User: The target is Hanseniaspora protein ISD11: MSAAAKTVLNTSKHLNEQTISSLKASYMNNIQLFTNYNFREYFKRKYSKEFDTLHKEFIANDASAVNHYYKLTEELRLIKRQTIINQLYKFDELIVESK

The starting nanobody is: QVKLQESGGGLVQPGESLTLSCAVSVRSFSSYIMGWYRQAPGKQREMVASILGVGLAFYLDSVKGRFTVSRDNTKNTVKLQMNSLKPEDTAIYYCNANRFVGESDDDYWGQGTQVTVSS

Where do they meet?

Model: At a mostly helical site. The binder's CDR2 faces target F39 to Y47 and E75 to Q82, CDR1 reaches target N86 and Y89, and CDR3 meets the target's F34 to N36 loop. Numbering is sequential along each chain, not an antibody scheme. All structures and outcomes here are computed, not measured, and real binding may differ.

User: Binder D105 touches and hydrogen-bonds to target N36. Does D105->L improve complementarity?

Model: No, predicted binding is about the same. Leucine finds no stable partner and a few contacts elsewhere lapse, so the aspartate's bonds seem dispensable. The start remains the working design.

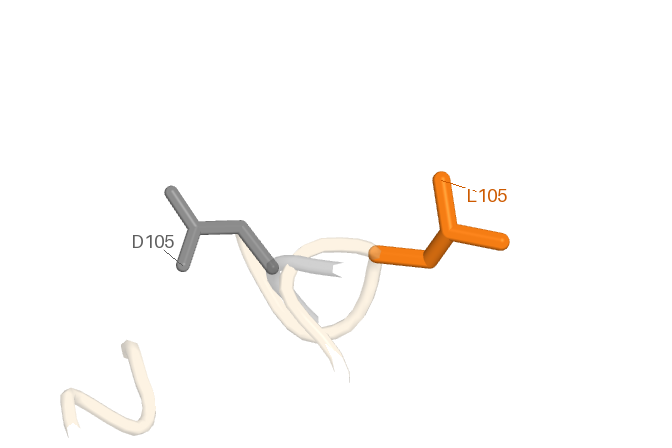
D105->L, old binder overlaid on the new pose, with the old side chain gray, the new orange, and no target residue (otherwise blue) near enough to draw. In every panel, a dashed line is a polar contact in that particular model; some don't hold up in repeat predictions, and the text doesn't count them.

User: Binder V54 rests against target L78, R81 and Q82, F100 against target L33, F34 and N86, and D107 has no lasting contact. Rate V54->G, F100->L and D107->N together: helps, hurts, or neutral?

Model: Hurts badly, in the prediction. No reliable pose emerges, so contacts cannot show which substitution is responsible. None is kept.

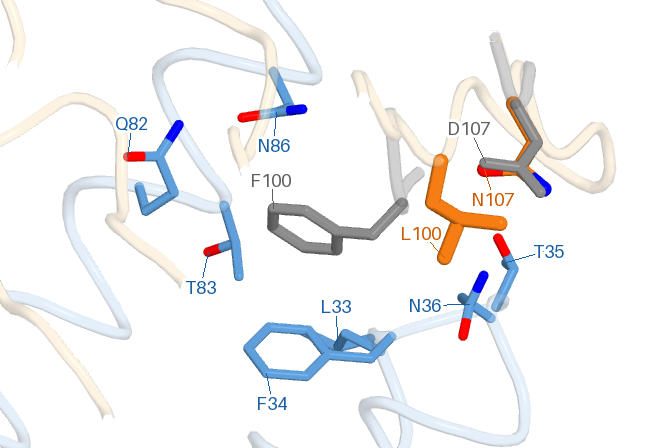
F100->L and D107->N on the earlier pose, with target L33, F34 and N86.

User: Binder S31 touches target N86 and Y89, its backbone hydrogen-bonding to N86. After S31->T, does the binder bind more or less avidly?

Model: More avidly, the model suggests, and this becomes the working design. Threonine keeps those contacts. Binder R99 now meets target Y89 and binder F100 gains a backbone bond with target N36, though binder N98 stops packing there. The branched side chain may steady CDR1 and the neighboring CDR3.

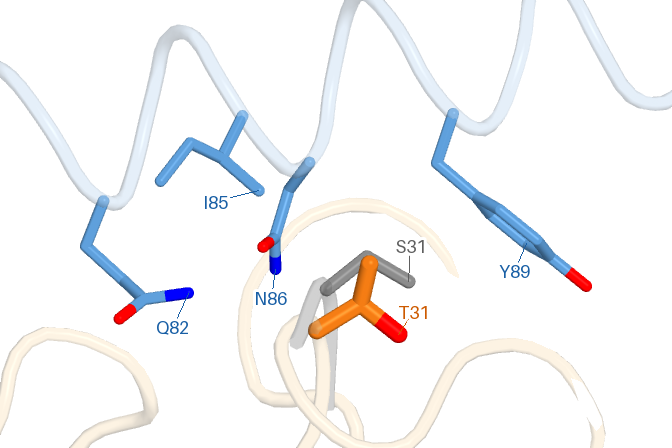
S31->T with target Q82, I85, N86 and Y89.

User: Binder V54 lies against target L78, R81 and Q82, E103 grazes target K90, and S104 has no stable partner. Do V54->D, E103->A and S104->G improve the fit?

Model: No, predicted binding worsens greatly, with no trustworthy pose. Burying a charge beside target L78 could be costly, but this step doesn't isolate that.

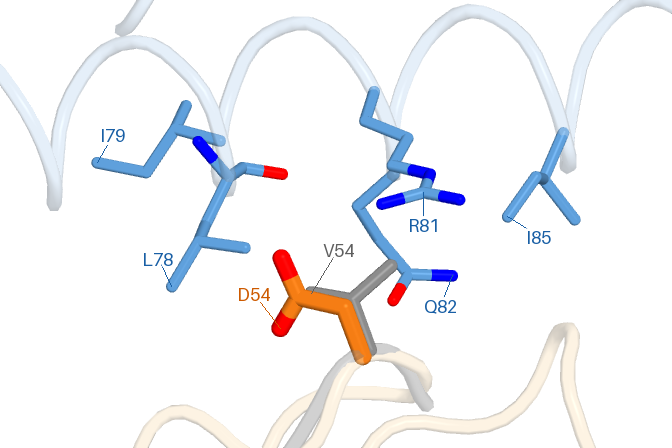
V54->D on the earlier pose, with target L78, R81 and Q82.

User: Binder T31 contacts target N86 and Y89, L52 meets target Q82, and G102's backbone bonds to target T35. How do T31->Y, L52->A and G102->A rate?

Model: They are predicted to hurt severely. The binder's placement becomes uncertain, leaving the cause unresolved.

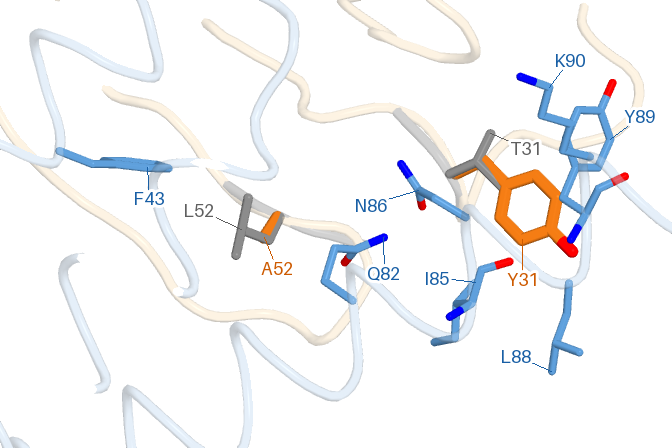
T31->Y and L52->A on the earlier pose, with target Q82, N86 and Y89.

User: Besides its packing, binder V54 makes a backbone hydrogen bond to target Q82. After V54->Q alone, is binding more or less avid?

Model: Much less avid, as modelled. Glutamine still touches target L78 and R81 and bonds to L78's backbone, but loses Q82. A compact nonpolar side chain probably fits this helix face better than a long polar one.

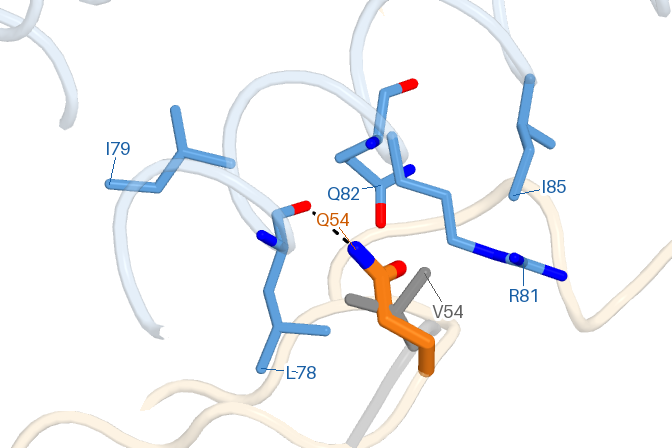
V54->Q with target L78, R81 and Q82.

User: Binder I33 touches target F39, L56 covers target E75, L78 and I79, and F100 meets target F34, F39 and Q82. Do I33->Y, L56->G and F100->W improve complementarity?

Model: No, computed binding is far worse, without a dependable pose. Larger rings might crowd target F39 while glycine removes packing, but their effects are inseparable here.

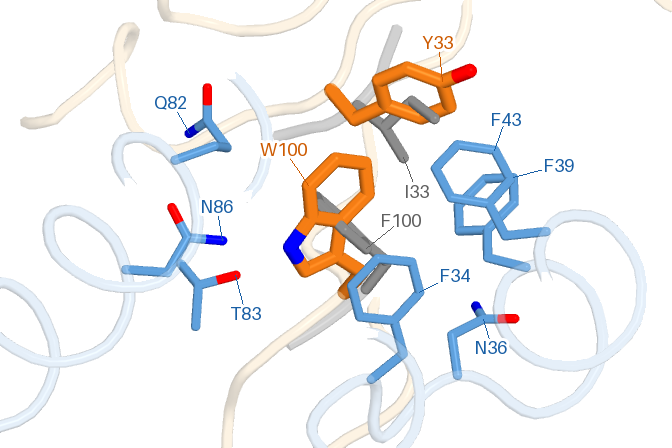
F100->W and I33->Y with target F34, F39 and Q82.

User: The backbones of binder T31 and G53 bond to target N86 and Q82 respectively, and R99 pairs with target E93. Do T31->V, G53->P and R99->K help, hurt, or neither?

Model: They hurt greatly in the model, which cannot settle on a placement. Proline may distort CDR2, though any of these substitutions could contribute.

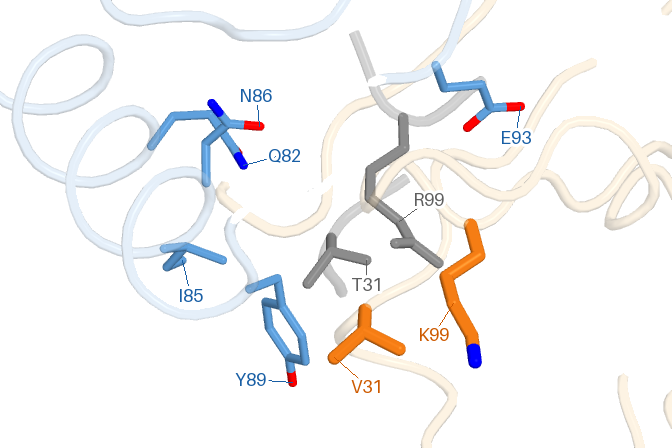
T31->V and R99->K with target N86, Y89 and E93.

User: V54->G alone removes the binder side chain lying on target L78, R81 and Q82. More or less avid?

Model: Far less, by prediction. Glycine only brushes target L78 and R81, the pose shifts, and CDR1 rearranges its contacts, with binder T31 losing its bond to target N86. Valine's bulk apparently helps seat the binder.

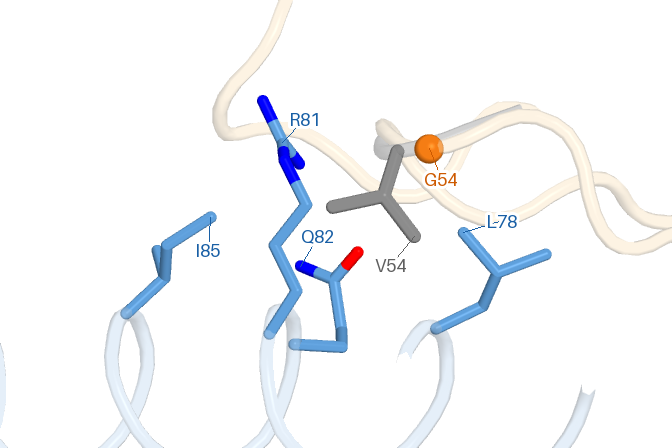
V54->G with target L78, R81, Q82 and I85.

User: Binder F58 nestles among target Y42, F43, K46 and Y47, while the backbones of binder S30 and G102 bond to target Q82 and T35. Do S30->F, F58->S and G102->K improve the fit?

Model: No, predicted binding worsens. Binder F30 adds contact with target I85, but S58 loses target F43 and Y47, and K102 scarcely reaches target T35. Lost aromatic packing and loop bonds plausibly outweigh the gain.

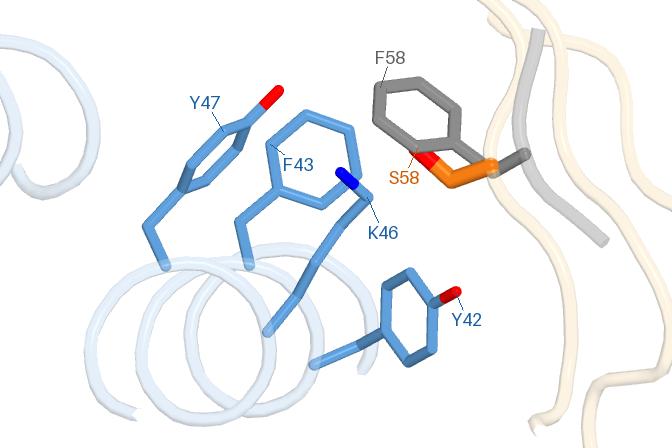
F58->S with target Y42, F43, K46 and Y47.

User: Binder R99 leans on target Y89 and forms a salt bridge with target E93. Rate R99->Y.

Model: It hurts predicted binding. Tyrosine loses both contacts and merely grazes target N86, suggesting that arginine's reach and positive charge matter. The working design still carries only S31->T.

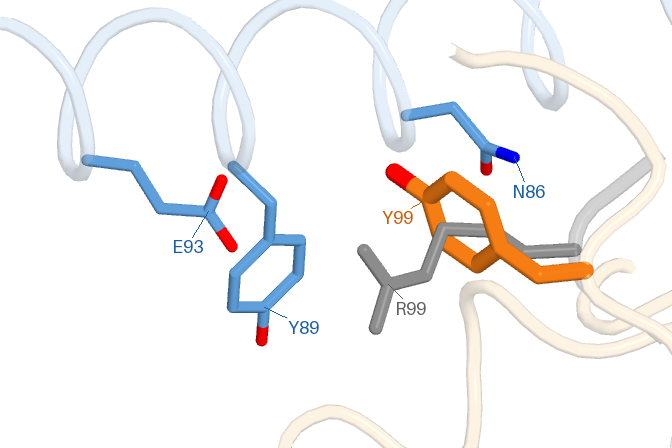
R99->Y with target N86, Y89 and E93.

User: Binder F100 contacts target F34, F39 and Q82, E103 skims target K90, and D106 has no regular partner. After F100->L, E103->R and D106->Y, is binding more or less avid?

Model: More avid, the prediction indicates, and all three join the working design. Binder L100 keeps that packing and its backbone pairing with target T35 and N36, adding target F43 and a backbone bond to target N86. Binder R103 forms a salt bridge with target E97, while Y106 lies against target E93 and hydrogen-bonds to E97.

Replacing two acidic residues near these glutamates probably improves the charge match, although binder K64 now approaches the like-charged target K46. No substitution can be credited alone, but leucine at 100 is evidently tolerated here, despite its earlier failure alongside V54->G and D107->N.

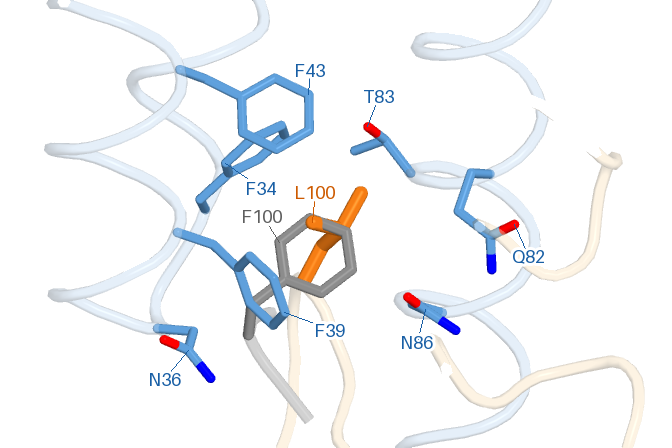
F100->L with target F34, F39, F43 and Q82.

User: Binder I33 touches target F39, G53's backbone bonds to target Q82, and L100 sits among target F34, F39, F43 and Q82. Do I33->G, G53->R and L100->P improve complementarity?

Model: No, modelled binding worsens sharply. Binder R53 keeps the backbone bond, but G33 hardly reaches target F39, and P100 loses target F43, Q82 and N86 while retaining the loop pairing. Thinner packing around the target's phenylalanines may explain it.

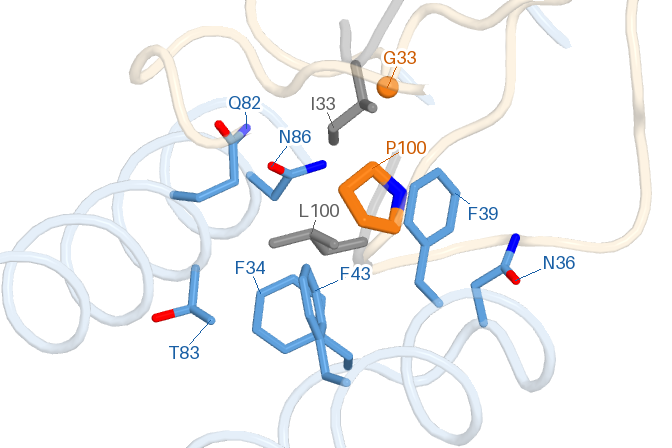
L100->P and I33->G with target F34, F39 and F43.

User: Binder L52 meets target Q82, G102 bonds to target T35, and Y106 engages target E93 and E97. Rate L52->G, G102->D and Y106->W.

Model: They are expected to hurt heavily, and no credible pose remains to explain why. Positions 52 and 102 also change together in an earlier failed step, but neither is tested alone.

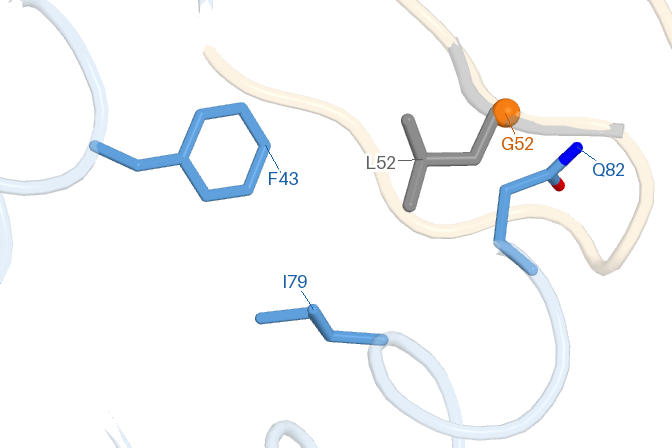
L52->G on the earlier pose, with target F43, I79 and Q82.

User: Binder F58 sits against target Y42, F43, K46 and Y47. After F58->R, does the binder hold more or less avidly?

Model: Much less avidly, by prediction, with no convincing placement. Arginine likely suits this aromatic patch poorly and may be repelled by target K46.

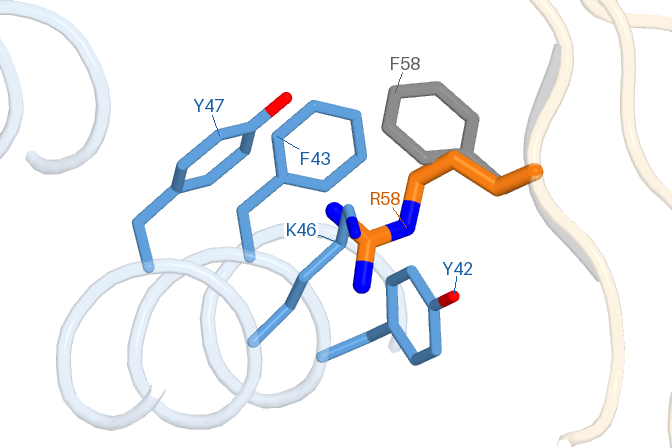
F58->R on the earlier pose, with target Y42, F43, K46 and Y47.

User: Binder S28 touches target Y89, V54 meets target L78, R81 and Q82, and F58 occupies that aromatic patch. Do S28->V, V54->E and F58->H improve the fit?

Model: No, predicted binding is far worse and the pose is uncertain. Making positions 54 and 58 more polar is a plausible cause, given the single substitutions there.

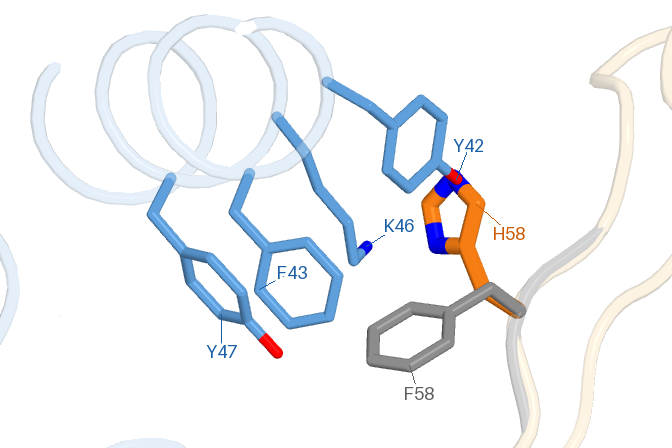
F58->H on the earlier pose, with target Y42, F43, K46 and Y47.

User: Which design comes out best?

Model: The one carrying S31->T, F100->L, E103->R and D106->Y, with a confidently modelled interface and far better predicted binding than the start: QVKLQESGGGLVQPGESLTLSCAVSVRSFSTYIMGWYRQAPGKQREMVASILGVGLAFYLDSVKGRFTVSRDNTKNTVKLQMNSLKPEDTAIYYCNANRLVGRSDYDYWGQGTQVTVSS

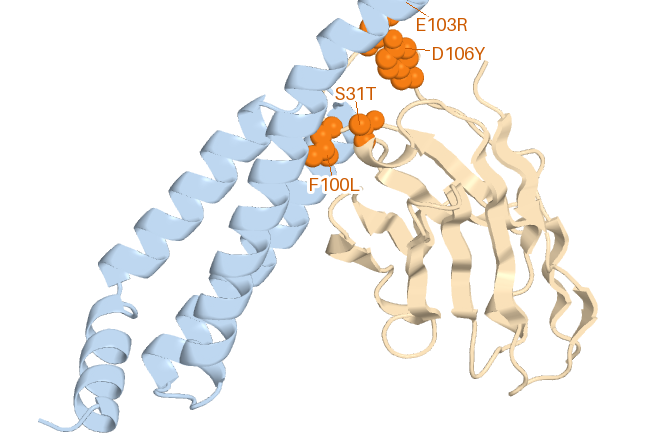
The final complex, target pale blue and binder pale orange, with side chains differing from the start as orange spheres.

User: What does this target want from a binder?

Model: The predictions favor compact, nonpolar valine at binder position 54 against target L78, R81 and Q82, phenylalanine at 58 in the aromatic patch, arginine at 99 for target E93, and threonine at 31 beside target N86 and Y89. Single substitutions support each.

Combined substitutions suggest leucine at binder position 100 among the target's phenylalanines, with its backbone paired to target T35 and N36, plus arginine at 103 and tyrosine at 106 facing the target's glutamates. They also tentatively favor keeping the binder's aliphatic I33, L52 and L56, and its small G53 and G102.

The predictions argue against glycine or polar residues at 54, positive charge at 58, and giving up the salt bridge at 99.